Designing a nanobody against a Bradyrhizobium DUF6894 protein

The target is a DUF6894 domain-containing protein from Bradyrhizobium: MRTYYFDMKDGVPARDRVGLAFASDADAIRHSELMAKQIRDRQPIGDVDRHIVIVDDLGKEIHRQAIYPGGV

The starting nanobody, numbered sequentially along its chain, is: QVQLVESGGGLVQSGDSLRLSCTASGRINSNYIMGWYRQAPGKRRELVADILGPSSTNYADSVKGRFTISRDNTKDTVYLQMNSLKPEDTAVYYCNAFDVLLLRDYWGKGTQVTVSS

Backbone model:
Amino acid sequence: MRTYYFDMKDGVPARDRVGLAFASDADAIRHSELMAKQIRDRQPIGDVDRHIVIVDDLGKEIHRQAIYPGGV
Amino acid sequence: QVQLVESGGGLVQSGDSLRLSCTASGRINSNYIMGWYRQAPGKRRELVADILGPSSTNYADSVKGRFTISRDNTKDTVYLQMNSLKPEDTAVYYCNAFDVLLLRDYWGKGTQVTVSS
């Protein structure tokens, strides 16, 4: 189990100070996909630049999850 | 855990305005989608409006242009300004907080809004 932080980025960083534990990077990435889906389902129109950044407990960025189609 | 308390409901006449408030007992931040839902007798609970901090809102078609959702994170409070109220807006209005990180919903107990013709 490792701790991962899920930061919301939209030009001004919002940092996750708590974190969540997952068994692997793949599990953390899958969680960010669910986060993105839940946001899209509730807010179907939004900033294409908004995304989730996953950082591991060593401070390494492991993934960027777009929330809206066309974002990177 | 987040506890939500709604206020501001009541009985009003068609065309009147009301402002609903929902105060959270726990800290709400940009990882929460805050929202208002309503349920009329014999109907399913439906989304009225929601808001993701700092600025993204969504409205049901039936309330667009009449209702405005807003949020003040320094007070852990979300508001619903309801203008030009109609009898079909009569319902119990529920505050919702969705924790985007934990993927968990929290619900208030609801406040009654009754709009007479």

All structures and effects on binding here are computed predictions, and none has been tested by experiment.

Problem: What do the binder mutations G53R, T57I and D105E do together? G53 has no steady target contact, T57 grazes target Q43, and D105 forms a salt bridge with target R42.

Solution: The candidate ranks higher and becomes the parent sequence. R53 brushes target M8 and V12, I57 still grazes Q43, and E105 keeps the bridge. Binder L102 now packs against target L20, while binder N58 loses its hydrogen bond to R42's backbone. Glutamate's longer reach may help, but no mutation can be credited alone.

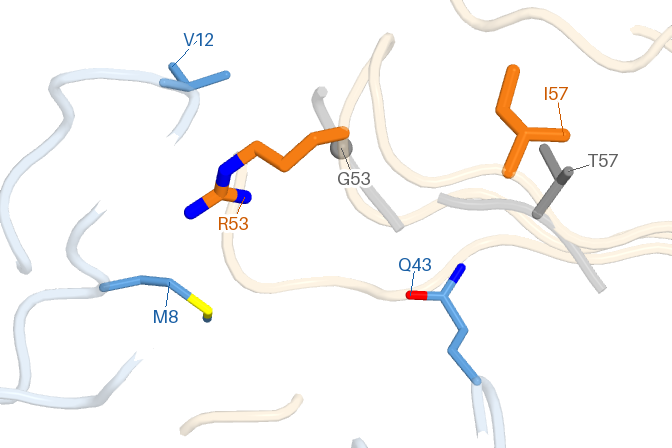
G53R and T57I near target M8, V12 and Q43, with old side chains gray, new ones orange and target residues blue. Each close-up shows one of several predicted models, with close polar atoms joined by dashes; some don't hold up in repeat predictions, and the text doesn't count them.

Problem: How do I33V, R53K and P54A fare? I33 rests against target R42, R53 brushes target M8 and V12, and P54 has no steady partner.

Solution: They rank lower. V33 loses touch with R42, while K53 forms a salt bridge with target D10 but sits near the like-charged target R50. Lost packing and repulsion may outweigh the bridge.

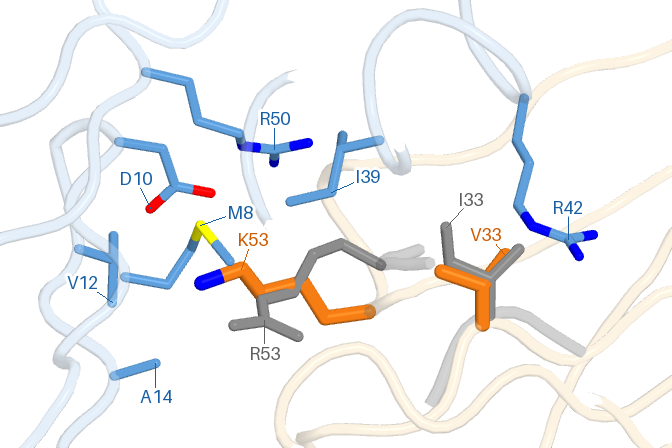
R53K and I33V, with target residues including D10, R42 and R50.

Problem: What happens with F98I, L101V and E105Y? F98 packs against target Q38 and R42, L101 against target F6, D16, V18 and L20, and E105 pairs with R42.

Solution: This candidate ranks lower. I98 keeps its partners, but V101 retains only its backbone hydrogen bond to target H31, and Y105 trades the salt bridge for a hydrogen bond to Q38. Valine is probably too short to fill leucine's place, and losing the charge may add to the cost.

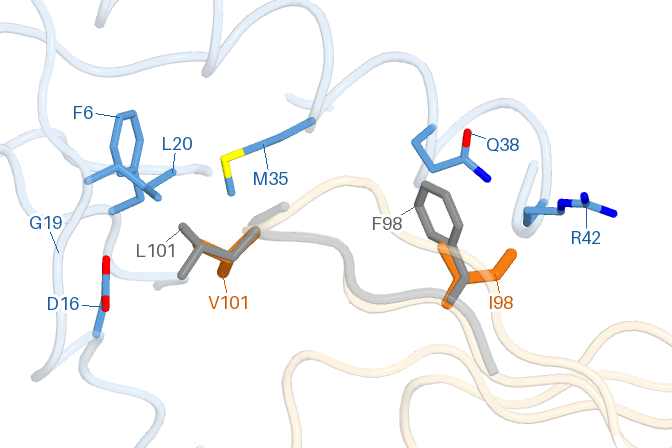
L101V and F98I, with target residues including F6, D16, L20, Q38 and R42.

Problem: Binder I33 touches target R42, L102 touches target L20, and L103 lies against target H31, L34, M35 and Q38. What follows from I33V, L102Q and L103E?

Solution: The result ranks far lower, and the binder cannot be placed reliably. A likely cause is L103E, which would push a charge against a largely hydrophobic helix face, although the other mutations may contribute.

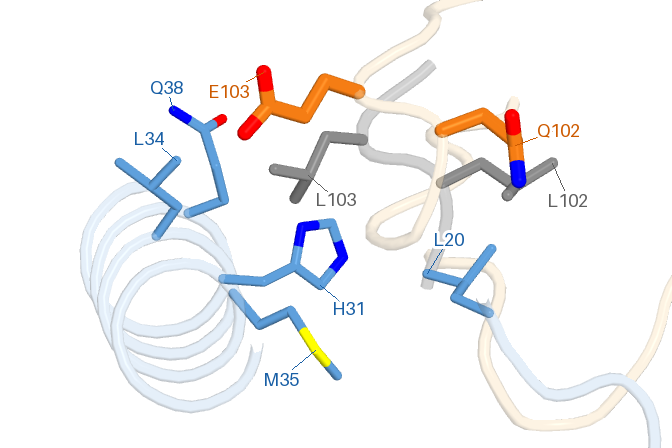
L103E and L102Q laid onto the parent's pose, beside target L20, H31, L34, M35 and Q38.

Problem: How do D50E, N58F and L102F compare? Binder D50 hydrogen-bonds to target Q43, N58 skims target R42, Q43 and P44, and L102 contacts target L20.

Solution: They rank lower than the parent sequence. E50 switches to a salt bridge with R42, F58 has no steady contact, and F102 covers target V18 as well as L20. Giving up the bond to Q43 may cost more than these gains return.

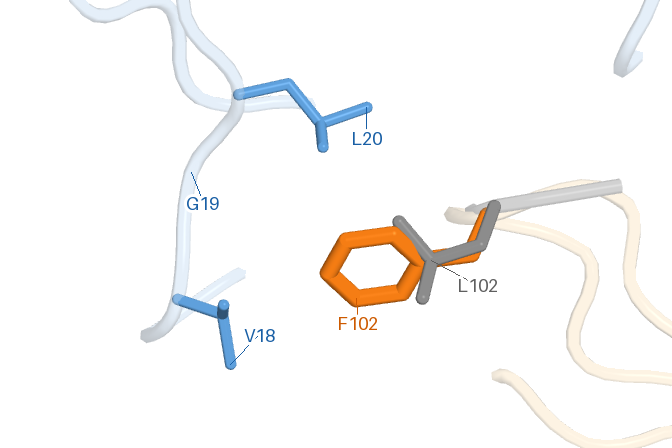
L102F beside target V18, G19 and L20.

Problem: What do Y32L and I33M do in the binder's CDR1 loop? Y32 has no steady target contact, and I33 packs against target R42.

Solution: The pair ranks higher and is carried forward. L32 stays off the target, while M33 reaches both R42 and Q43. Binder N31 gains packing with target M8, and binder S56 and N58 hydrogen-bond to Q43 and the R42 backbone, respectively, though L102 leaves target L20. Flexible, unbranched methionine may let the loops settle better, but Y32L could also contribute.

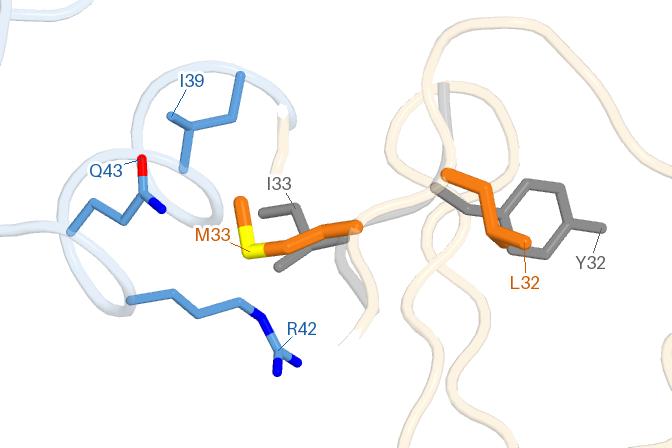
I33M and Y32L, with target I39, R42 and Q43.

Problem: Binder S30 grazes target A14 and R15, I57 grazes target Q43, and D99 has no steady partner. Where do S30G, I57T and D99N land?

Solution: Lower than the parent sequence. G30 loses its light contact, T57 and N99 behave much as their predecessors do, and binder V100 no longer packs against target M35. An indirect change in loop shape is plausible.

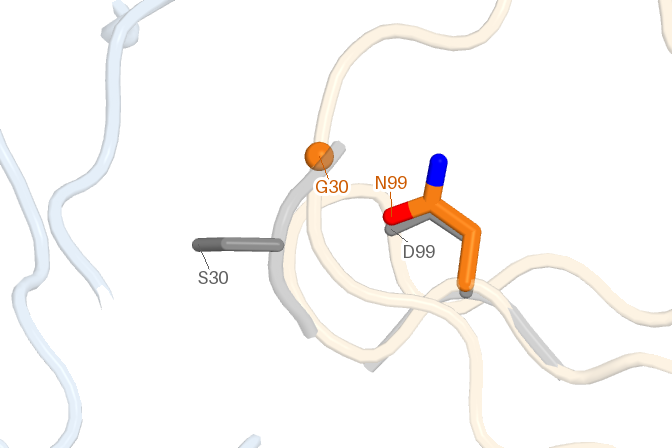
S30G and D99N, with the parent laid onto the new pose and no target residue close enough to draw.

Problem: What is the effect of S30T and E105K? S30 lightly touches target A14 and R15, and E105 bridges to target R42.

Solution: The candidate ranks lower. T30 grazes R15, and K105 only brushes target Q38. Binder D50 takes up a bridge with R42 but drops its bond to target Q43. Reversing the charge near an arginine probably accounts for the loss.

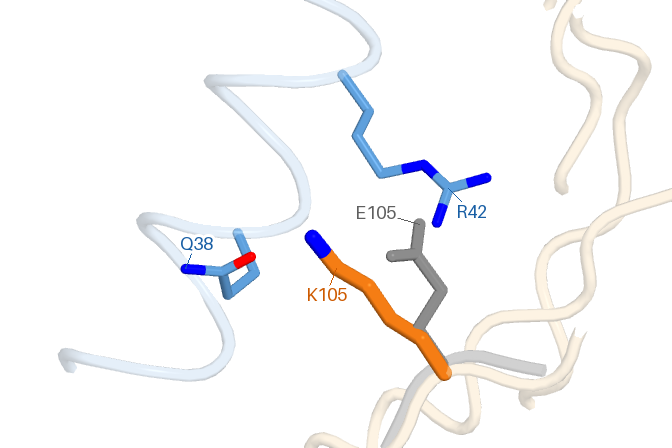
E105K beside target Q38 and R42.

Problem: What about I51P, R53K and E105D? I51 skims target Q43, R53 now forms a salt bridge with target D10 near target R50, and E105 pairs with target R42.

Solution: This combination ranks far lower. D105 keeps its bridge, but K53 leaves D10 and only grazes R42, P51 has no steady contact, and binder D50 and S56 lose their hydrogen bonds to Q43. Proline lacks a backbone NH and may distort the strand leading into CDR2.

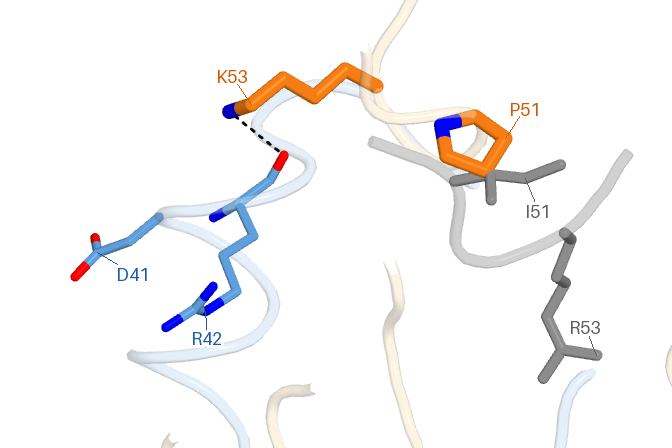
R53K and I51P near target D41 and R42, with the parent laid onto the new pose.

Problem: Binder R27 has no steady target contact, and S30 brushes target A14 and R15. How do R27M and S30I perform?

Solution: They rank lower. M27 remains off the target, I30 packs against A14, and binder R53 gains packing with target M8. These contacts do not explain the drop.

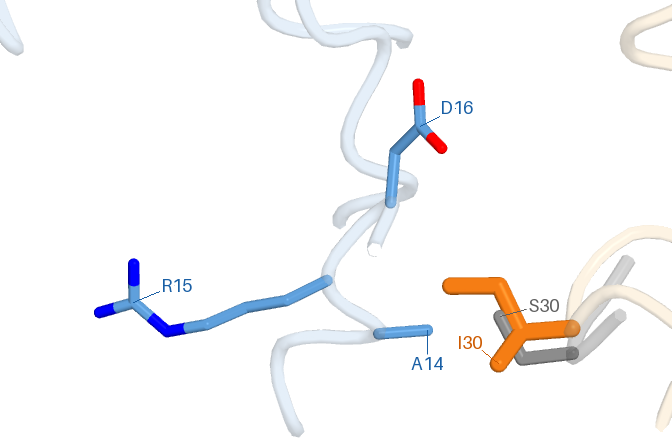
S30I beside target A14, R15 and D16.

Problem: What comes of N29S and E105D? N29 grazes target V18, and E105 forms the bridge to target R42.

Solution: The candidate ranks far lower, with no dependable binding pose. Aspartate's shorter reach might matter, but it bridges to R42 in the starting design, so the size of the fall is unexplained.

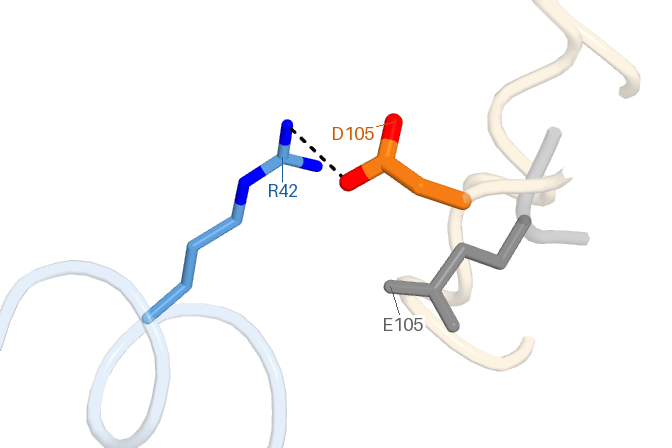
E105D beside target R42.

Problem: How does the binder respond to D50H, I57L and F98Y? D50 hydrogen-bonds to target Q43, I57 skims it, and F98 lies against target Q38 and R42.

Solution: It ranks lower. H50 packs against R42 and bonds to its backbone, L57 still skims Q43, and Y98 adds a hydrogen bond to Q38. Position 50's bond to Q43 and binder N31's packing with target M8 disappear, which may offset the gains.

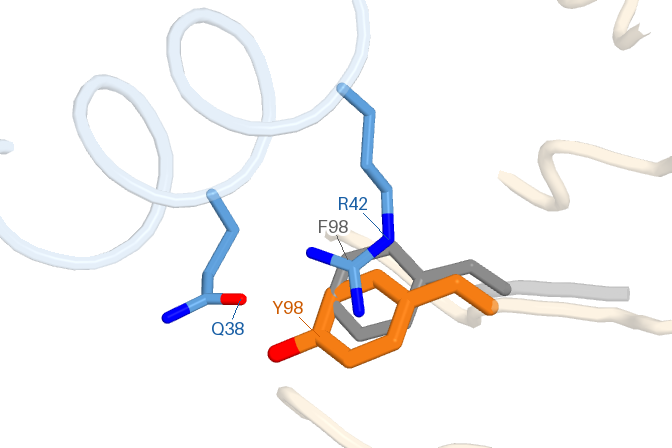
F98Y beside target Q38 and R42.

Problem: Binder S30 grazes target A14 and R15, M33 packs against target R42 and Q43, and R53 pairs with target D10. What do S30G, M33F and R53L bring?

Solution: A far lower rank, and a pose too uncertain to interpret. Leucine cannot form the salt bridge, and a rigid ring may fit poorly in methionine's place.

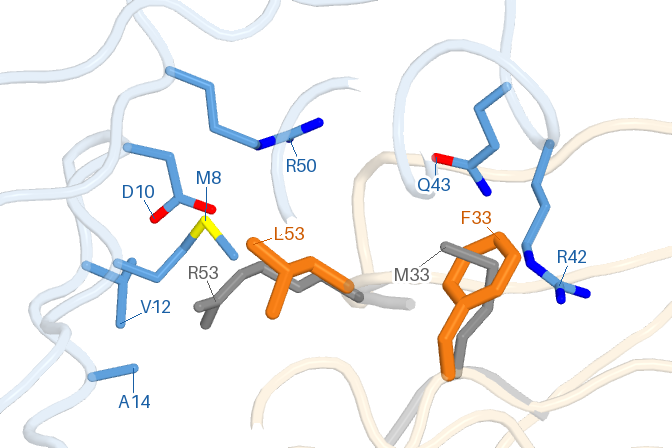
R53L and M33F laid onto the parent's pose, with target residues including D10, R42 and Q43.

Problem: What happens with M33W and I51W? M33 contacts target R42 and Q43, while I51 only brushes Q43.

Solution: The pair ranks lower. W33 packs against target I39 and R42, and W51 has no steady contact. Binder L52 gains packing and binder D50 bridges to R42, but D50 and the binder's S56 backbone lose hydrogen bonds to Q43. The bulky rings may displace CDR2.

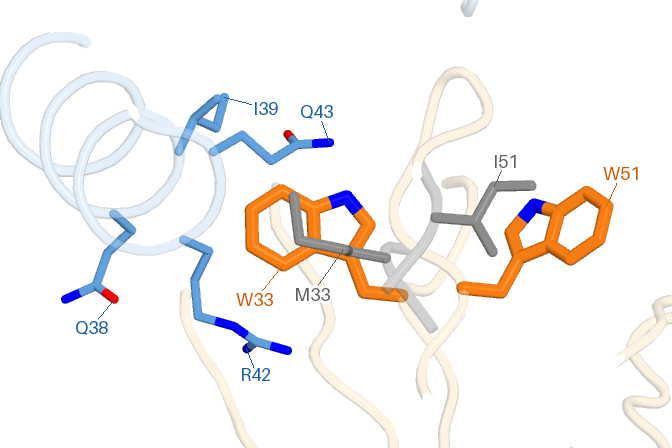
M33W and I51W, with target Q38, I39, R42 and Q43.

Problem: How do S56N, N96D and V100G fare? S56 hydrogen-bonds to target Q43 and R50, N96 grazes target R42, and V100 rests against target M35 and I39.

Solution: They rank far lower, and no reliable pose emerges. Glycine removes a hydrophobic side chain and may loosen CDR3, while asparagine may not reproduce serine's bonding geometry.

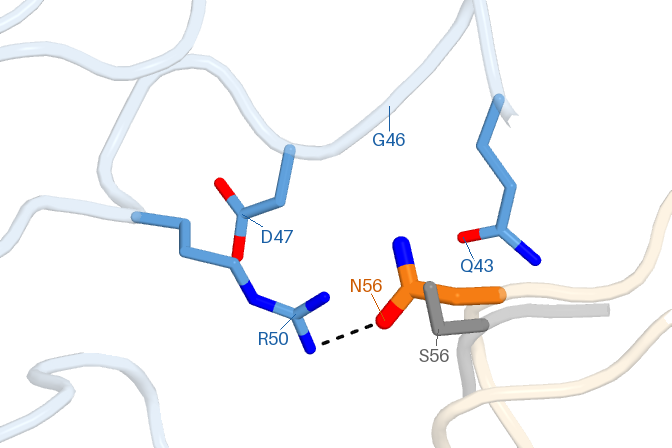
S56N beside target Q43, G46, D47 and R50.

Problem: Binder N29 skims target V18, D50 hydrogen-bonds to target Q43, and F98 packs against target Q38 and R42. Where do N29S, D50N and F98L land?

Solution: The candidate ranks higher and becomes the parent sequence. N50 keeps the Q43 bond and adds one to the R42 backbone, L98 packs only against R42, and S29 has no steady contact. Binder N31, S56 and V100 give up interactions with target M8, Q43 and M35, respectively. Unlike aspartate, asparagine can donate a hydrogen bond to a backbone carbonyl, a plausible benefit, though D50N is not tested alone.

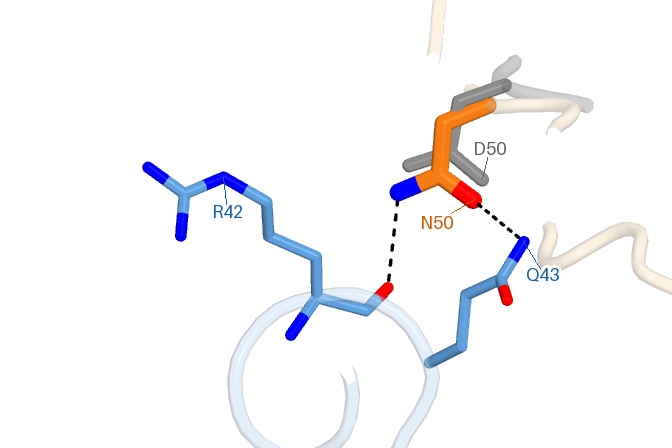
D50N beside target R42 and Q43.

Problem: What do N50W and N58Y do? Both asparagines hydrogen-bond to the backbone of target R42, while N50 also bonds to target Q43 and N58 packs against it.

Solution: This candidate ranks far lower. W50 packs against R42 and Y58 against target Q43 and P44, but the asparagines' hydrogen bonds are gone, and binder M33 loses target I39. Aromatic packing seems a poor substitute for these polar contacts.

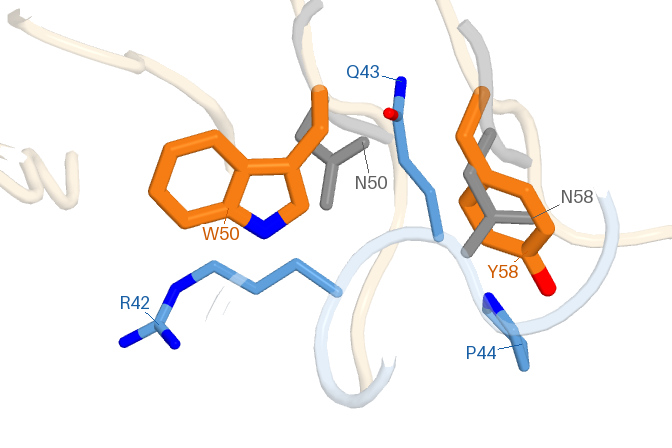
N58Y and N50W beside target R42, Q43 and P44.

The best design carries N29S, Y32L, I33M, D50N, G53R, T57I, F98L and D105E. It ranks far higher than the start, and its interface is predicted with confidence.

Its sequence is: QVQLVESGGGLVQSGDSLRLSCTASGRISSNLMMGWYRQAPGKRRELVANILRPSSINYADSVKGRFTISRDNTKDTVYLQMNSLKPEDTAVYYCNALDVLLLREYWGKGTQVTVSS

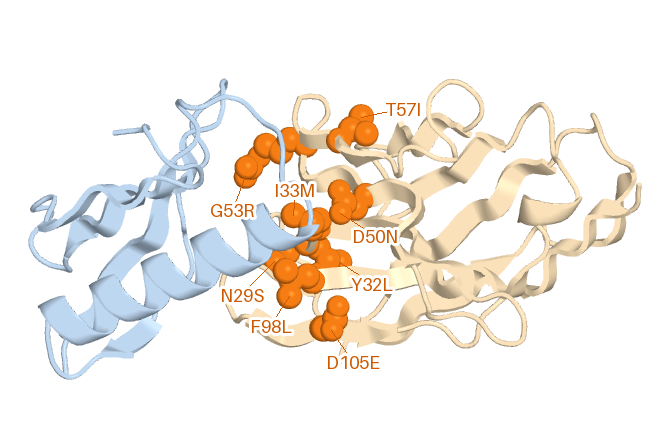
The final complex, with the target pale blue, the binder pale orange and side chains that differ from the start as orange spheres.

The predictions favor a binder with aliphatic side chains in CDR3. L101 packs against target F6, D16, V18 and L20, L103 against target H31, L34, M35 and Q38, and V100 against target I39. Candidates that shrink these residues or add a charge there rank lower or far lower, although each also carries other mutations.

Around target R42 and Q43, the predictions favor moderate bulk and well-placed polar groups. On the binder, that means methionine at 33 and leucine at 98 for packing, asparagines at 50 and 58 and serine at 56 for hydrogen bonds, and glutamate at 105 for the salt bridge. Binder R53 and S55 engage target D10 through a salt bridge and a hydrogen bond to its backbone.

The predictions disfavor combinations that put aromatic rings at binder positions 33, 50 or 58, put proline or tryptophan at 51, replace R53, or remove the negative charge at 105. Extra packing does not appear to repay the loss of position 50's hydrogen bond to target Q43.